Engineer: The target is a nuclear transport factor 2 family protein from Micrococcales. Its site spans a helix, a strand and an adjoining loop, and the binder is a nanobody.

Target sequence: MTTTRTPEEVFAHHGQTLGGEDLEGIISDYADDAILIVQGKVYRGKDGARQVFIQLLSDVPQAQWELETVFADDVLYLGWKATGGGRKVENGVDTFIFADGMIRVQTVVYTVQPA

Starting nanobody: QVQLQESGGGLVQAGGSLRLSCAASERIRSLIVMGWFRQGPGKEREFAAAIIVKDDSTYYADSVKGRFTISRDNDKNTVYLQMNSLKPDDTAVYYCAASRILTNSGSLLRYFYAYWGQGTQVTVSS

This is the structural model for those sequences.
Amino acid sequence: MTTTRTPEEVFAHHGQTLGGEDLEGIISDYADDAILIVQGKVYRGKDGARQVFIQLLSDVPQAQWELETVFADDVLYLGWKATGGGRKVENGVDTFIFADGMIRVQTVVYTVQPA
Amino acid sequence: QVQLQESGGGLVQAGGSLRLSCAASERIRSLIVMGWFRQGPGKEREFAAAIIVKDDSTYYADSVKGRFTISRDNDKNTVYLQMNSLKPDDTAVYYCAASRILTNSGSLLRYFYAYWGQGTQVTVSS
Repeated sequence: MTTTRTPEEVFAHHGQTLGGEDLEGIISDYADDAILIVQGKVYRGKDGARQVFIQLLSDVPQAQWELETVFADDVLYLGWKATGGGRKVENGVDTFIFADGMIRVQTVVYTVQPA
Repeated sequence: QVQLQESGGGLVQAGGSLRLSCAASERIRSLIVMGWFRQGPGKEREFAAAIIVKDDSTYYADSVKGRFTISRDNDKNTVYLQMNSLKPDDTAVYYCAASRILTNSGSLLRYFYAYWGQGTQVTVSS
């Protein structure tokens, strides 16, 4: 019996919780020792993830998202756009590395513009 | 906060037609994808149809393609599923669902819907 989620299952939950702005659900997918590098700045663990997503949800509240995904084993390349709160992102790019059914590493780059 | 309400289910003979409706709260206008899912007896919930609010592009499961048509009415904030040529195998609870996320992944399509209706029963008798 396996209870470990695949990368696709983790990302499916991540997308569902992000689209519903469920901050605790979003954070639950991050490993205790996760590393997030956002715009060149390092954030660590669940506390780091919380800070990142508080900022993102404030930048584009109640956003509509368009995602393009490419999975390769435990790696995900994510291209994304978002529009919300009179602002937009047209150039979002993330890389995820998954381990043990969790997000272990994530890099993020995006620019917020007026919509 | 976002609420979806299905209607239009019922009993119909094989070969017949039904039209399902899904009324949405005012906030559903900020949504990007509307869809219909169904769950037959003893089966897992499965995707049936989706419509992209932005441009009305539509997608269908192979099992319903050519028989079902998804559409929407912006003025009434309502999504419809026209079901023609119904078969007993179409018997299911039909759920309206909505997402703020559009994805290029077919395998992820059914998982990004954050808002779900209560469901409406469709029963197709032989």

Analyst: All structures and binding effects here are computed, not measured. Numbering is sequential along each chain, with no antibody scheme, and every change is in the binder.

Engineer: In CDR3, Tyr111 rests against target Ala12. What does Tyr111Gly do?

Analyst: The predicted effect is neutral, so the parent sequence, the best design so far, stays. Glycine only grazes the helix. Neighbouring contacts are both gained and lost, perhaps balancing out.

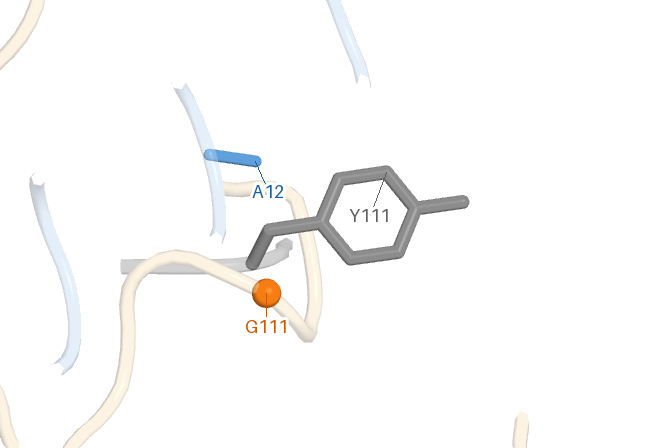
Tyr111Gly beside target Ala12, with the old side chain gray, the new orange and target residues blue. Throughout, dashed lines are the polar contacts of just the one model drawn; the text counts only contacts that most of the models share.

Engineer: Binder Leu108 lies against target Phe11 and Ala12. How about Leu108Phe?

Analyst: That candidate scores below the parent sequence. No reliable pose emerges, so a poor fit for the rigid ring is only a guess.

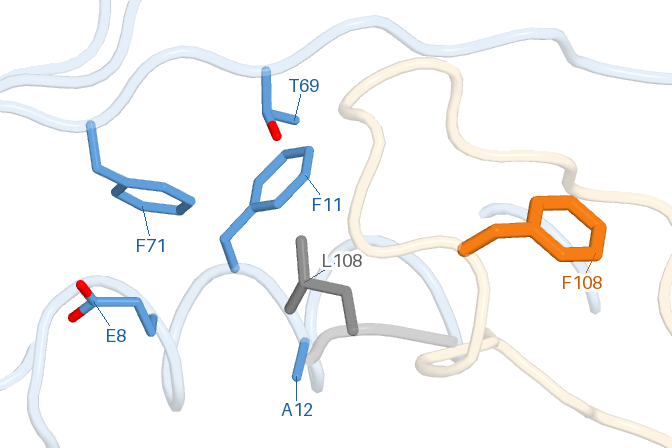
Leu108Phe laid onto the earlier pose, with target Glu8, Phe11, Ala12, Thr69 and Phe71.

Engineer: And Tyr111Trp, enlarging the ring on target Ala12?

Analyst: The predicted effect is negative. The indole may be too bulky, but its placement is too uncertain to tell.

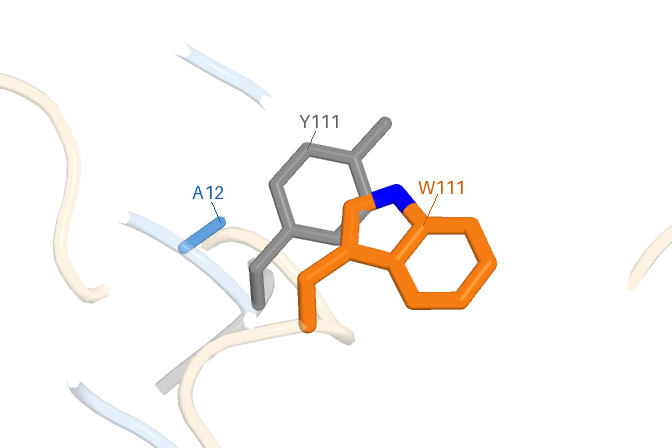
Tyr111Trp beside target Ala12.

Engineer: Binder Thr103 just brushes target Leu67. What comes of Thr103Val?

Analyst: It scores about level and is not kept. Swapping hydroxyl for methyl adds packing on Leu67, but binder Phe112 loses that same partner, possibly cancelling the gain.

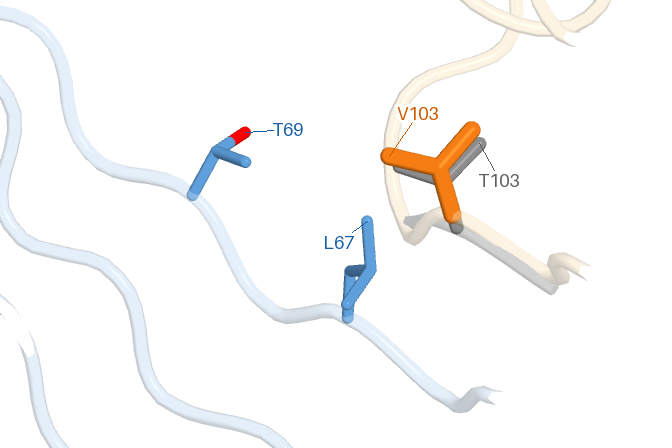
Thr103Val with target Leu67 and Thr69.

Engineer: In CDR1, the Ser30 backbone hydrogen-bonds to target Gln64. Does Ser30Ala matter?

Analyst: The prediction is essentially unchanged, and serine stays. Alanine makes the same bond, which needs no side-chain hydroxyl.

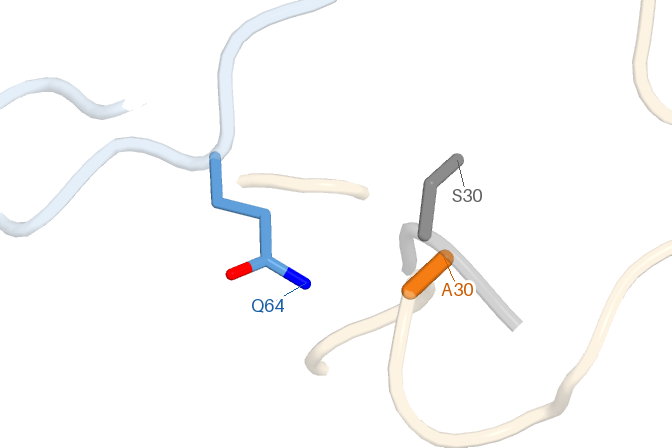
Ser30Ala beside target Gln64.

Engineer: In CDR3, Ile101 touches Gly15 and Gly19 on the target helix, and Trp65 and Leu67 on the strand. What about Ile101Val?

Analyst: The predicted effect is positive, making this the parent sequence. Valine keeps the strand contacts and lets go of the glycines. Binder Leu108 now reaches target Phe71, and the binder's Tyr113 backbone bonds to target Gln16. A shorter hydrophobic side chain may let the loop settle better.

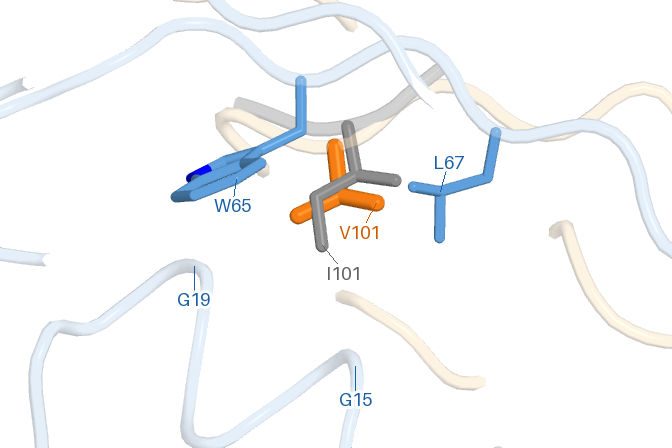
Ile101Val among target Gly15, Gly19, Trp65 and Leu67.

Engineer: Binder Tyr111 still sits on target Ala12. How does Tyr111Trp fare in this background?

Analyst: It scores below the new parent sequence. Tryptophan holds Ala12, but binder Leu108 loses target Phe11, Ala12 and Phe71, suggesting that the larger ring displaces it.

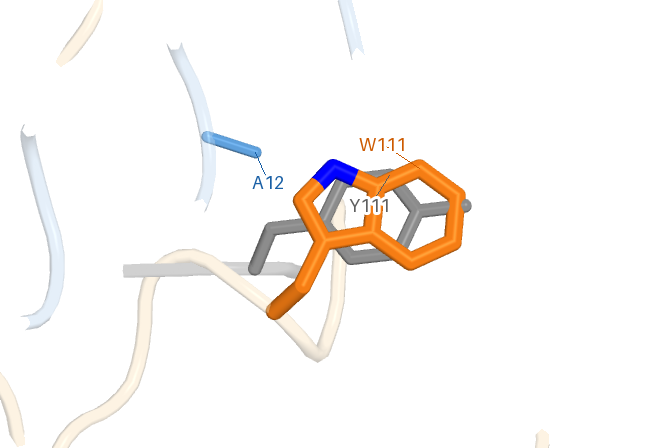
Tyr111Trp near target Ala12.

Engineer: Binder Val101 nestles against target Trp65 and Leu67. What happens with Val101Asp?

Analyst: The predicted effect is strongly negative, and there is no dependable pose. Stripping water from a carboxylate to place it against these hydrophobic residues is probably costly.

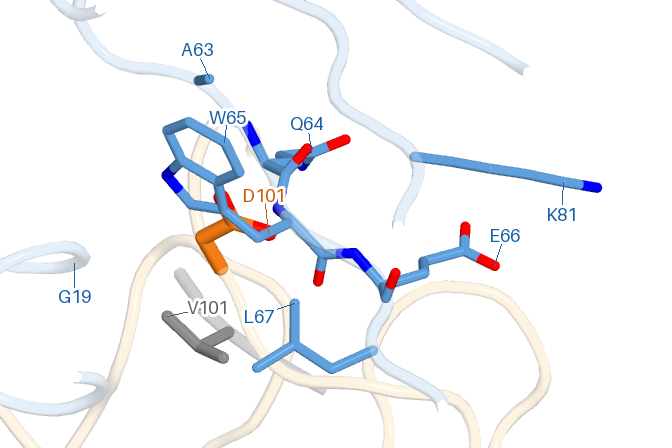
Val101Asp laid onto the earlier pose, with target residues including Gly19, Trp65 and Leu67.

Engineer: And Thr103Ser, where threonine lightly touches target Leu67 and Thr69?

Analyst: This candidate scores above the parent sequence and replaces it. Serine touches them just as lightly, while binder Leu102 and Leu108 lose some packing. The contacts do not explain the gain.

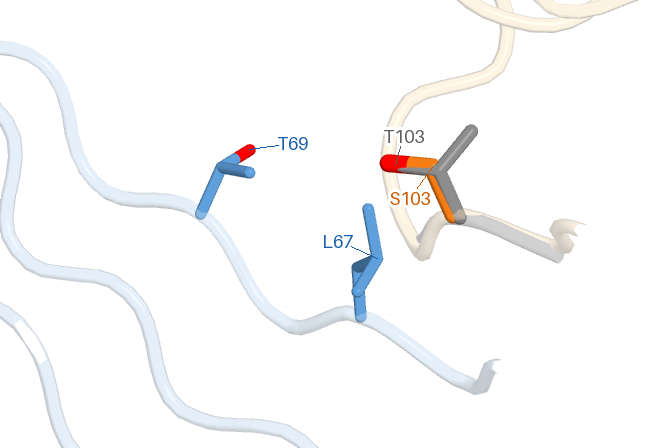
Thr103Ser with target Leu67 and Thr69.

Engineer: Binder Asn104 pairs backbones with target Leu67, leans on Glu68 and hydrogen-bonds to Thr69. What does Asn104Asp do?

Analyst: Its predicted effect is neutral, so asparagine remains. Aspartate preserves all those contacts, probably because its shape is so similar.

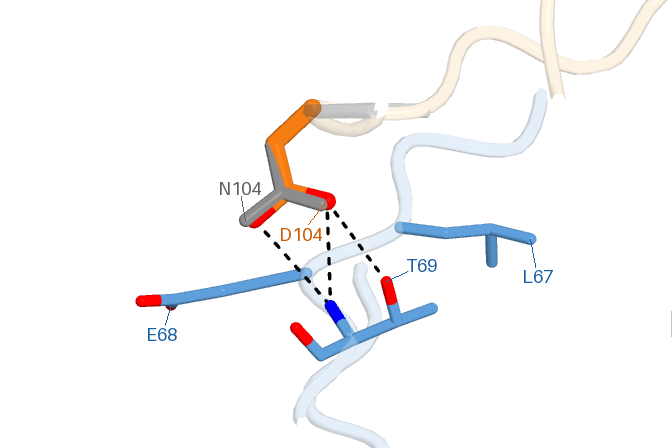
Asn104Asp with target Leu67, Glu68 and Thr69.

Engineer: Later in CDR3, Ala114 skims target Gln16, Gly19 and Gly20. How about Ala114Leu?

Analyst: That scores far below the parent sequence. Leucine presses against those residues, while binder Arg100 loses target Ala63. The helix may lie too close to accept more bulk without shifting the loop.

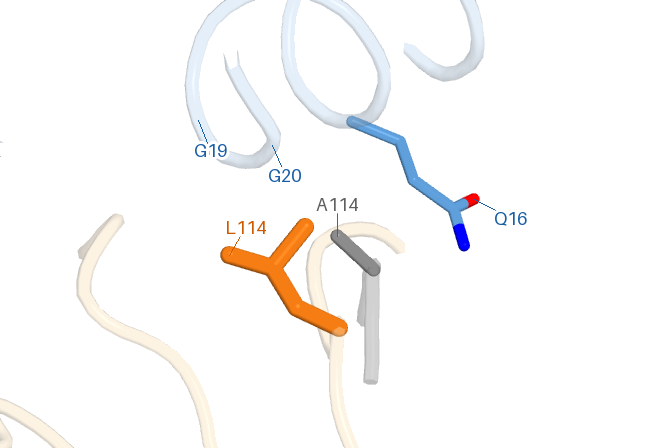
Ala114Leu facing target Gln16, Gly19 and Gly20.

Engineer: In CDR1, Ile32 now has only glancing contact with target Gln64, Trp65 and Glu66. What of Ile32Gln?

Analyst: The predicted effect is positive, and the change carries forward. Glutamine lies along Gln64 and hydrogen-bonds to the Trp65 backbone, which isoleucine's side chain cannot do. That seems to outweigh binder Ser30 losing its bond to Gln64.

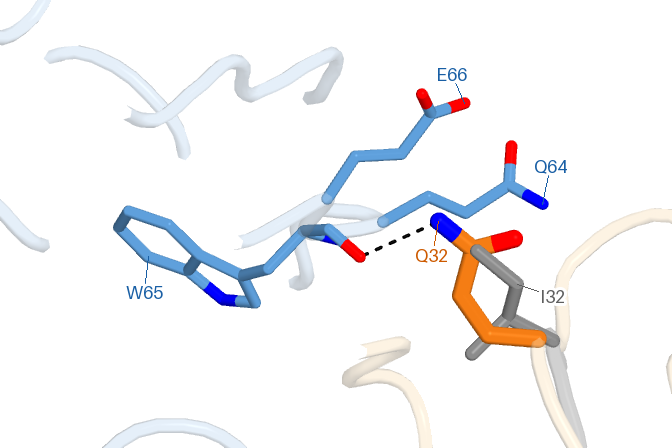
Ile32Gln with target Gln64, Trp65 and Glu66.

Engineer: Nearby, binder Arg29 bonds through its backbone to target Gln64. And Arg29Ser?

Analyst: It scores roughly even and is left out. The bond persists, so the charged side chain appears to add little.

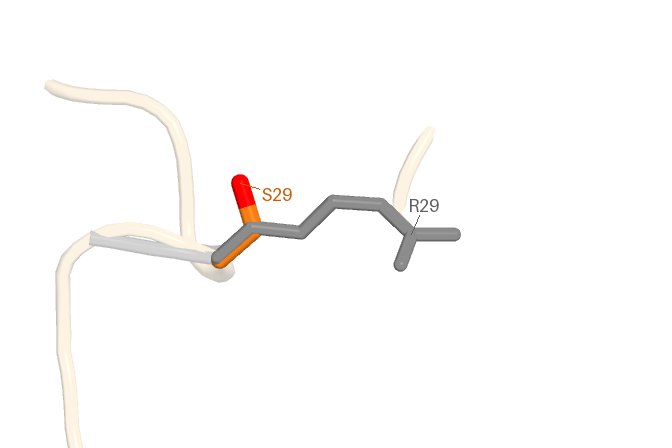
Arg29Ser, with no target residue near enough to draw.

Engineer: One candidate combines Ser103Asp, Leu109Val and Tyr111Asp in CDR3. Ser103 grazes target Leu67 and Thr69, Leu109 has no lasting contact, and Tyr111 meets target Ala12. How does it fare?

Analyst: It scores above the parent sequence, and all three changes are kept. Asp103 settles against Leu67, Val109 still lacks a steady partner, and Asp111 retains Ala12. Binder Ser105 gains hydrogen bonds to target Glu68 and the Thr69 backbone, while binder Asn104 gives up its Glu68 packing and its bond to that backbone. This rearrangement may help, but no single change can take the credit.

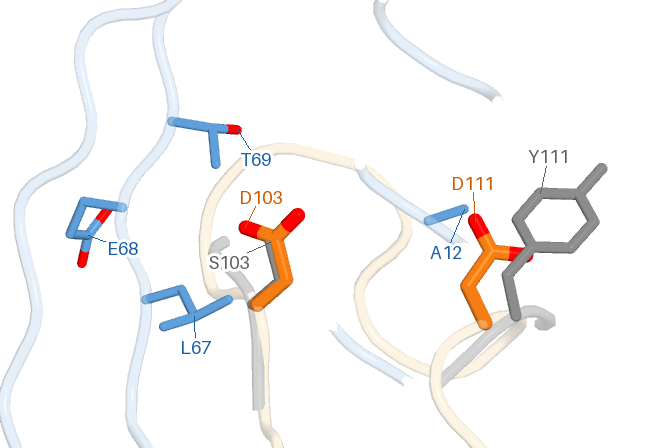
Ser103Asp and Tyr111Asp with target Ala12, Leu67, Glu68 and Thr69.

Engineer: Binder Asn104 now bonds to target Glu68 as well as the Leu67 backbone. What does Asn104Arg do?

Analyst: The predicted effect is negative. Arginine keeps the backbone pairing and forms a salt bridge with target Glu66, but the Glu68 bond goes and binder Asp111 leaves target Ala12. The new ion pair may not repay those losses.

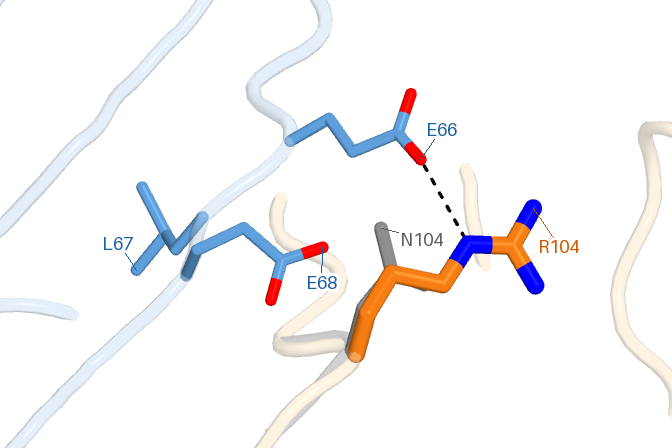
Asn104Arg with target Glu66, Leu67 and Glu68.

Engineer: And Ser105Asp, at the serine bonded to target Glu68 and the Thr69 backbone?

Analyst: This one scores far below the parent sequence. Aspartate holds no stable contact with the target. It lacks serine's hydrogen-bond donor, and Glu68 probably repels it.

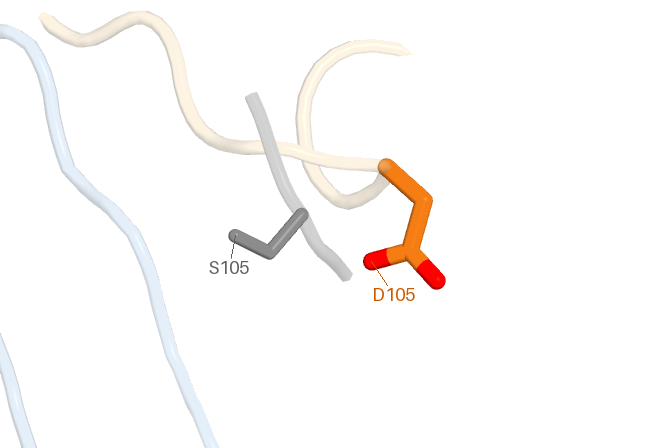
Ser105Asp, with the old binder laid onto the new pose and no target residue near enough to draw.

Engineer: What about Val101Thr, Leu102Val and Asn104Ser together? Val101 rests on target Trp65 and Leu67, Leu102 pairs with their backbones, and Asn104 bonds to target Leu67 and Glu68.

Analyst: Their combined predicted effect is strongly negative. Backbone pairing survives, Thr101 adds a bond to the target's Gly15 backbone, and Val102 and Ser104 touch target Glu66. However, binder Asp103 loses Leu67, and binder Ser105 loses its hydrogen bonds. Those losses, or a hydroxyl beside hydrophobic residues, could be responsible, but the changes cannot be separated.

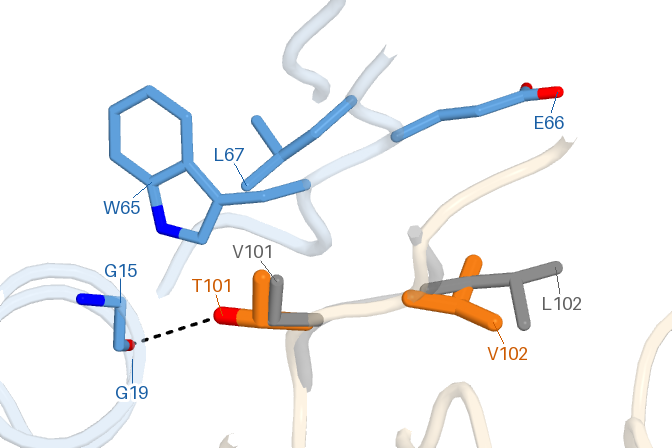
Val101Thr and Leu102Val with target Gly15, Gly19, Trp65, Glu66 and Leu67.

Engineer: Which design is best overall?

Analyst: The one carrying Ile32Gln, Ile101Val, Thr103Asp, Leu109Val and Tyr111Asp relative to the start. It scores far above the starting nanobody, with a confidently predicted interface.

Final nanobody: QVQLQESGGGLVQAGGSLRLSCAASERIRSLQVMGWFRQGPGKEREFAAAIIVKDDSTYYADSVKGRFTISRDNDKNTVYLQMNSLKPDDTAVYYCAASRVLDNSGSLVRDFYAYWGQGTQVTVSS

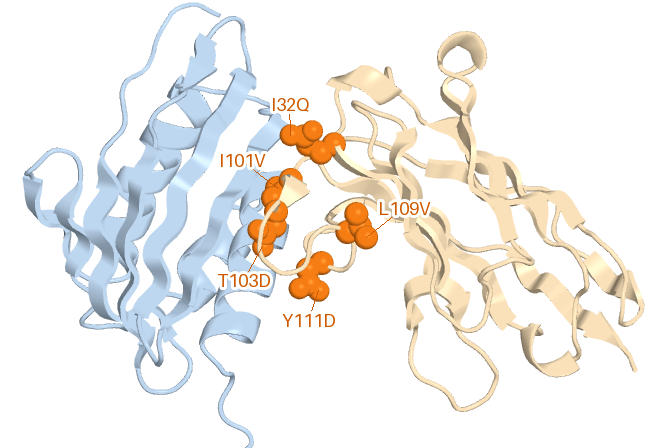
The whole final complex, with the target pale blue, the binder pale orange and side chains that differ from the start as orange spheres.

Engineer: What does this target want from a binder?

Analyst: The predictions favor a CDR3 running along the target strand, with binder Arg100, Leu102 and Asn104 pairing backbones with target Trp65 and Leu67. Binder Phe112, Tyr113 and Tyr115 engage the helix, and Lys54 in CDR2 forms a salt bridge with target Glu66.

Among binder side chains, they favor compact, hydrophobic valine at 101, glutamine at 32 to reach the strand backbone, and a small hydrogen-bond donor at 105. Serine is preferred to threonine at 103, while aspartate there and at 111 is supported only in combination.

They disfavor negative charge at 101 or 105, and extra bulk such as arginine at 104, phenylalanine at 108, tryptophan at 111 or leucine at 114. Added contact alone does not ensure better predicted binding.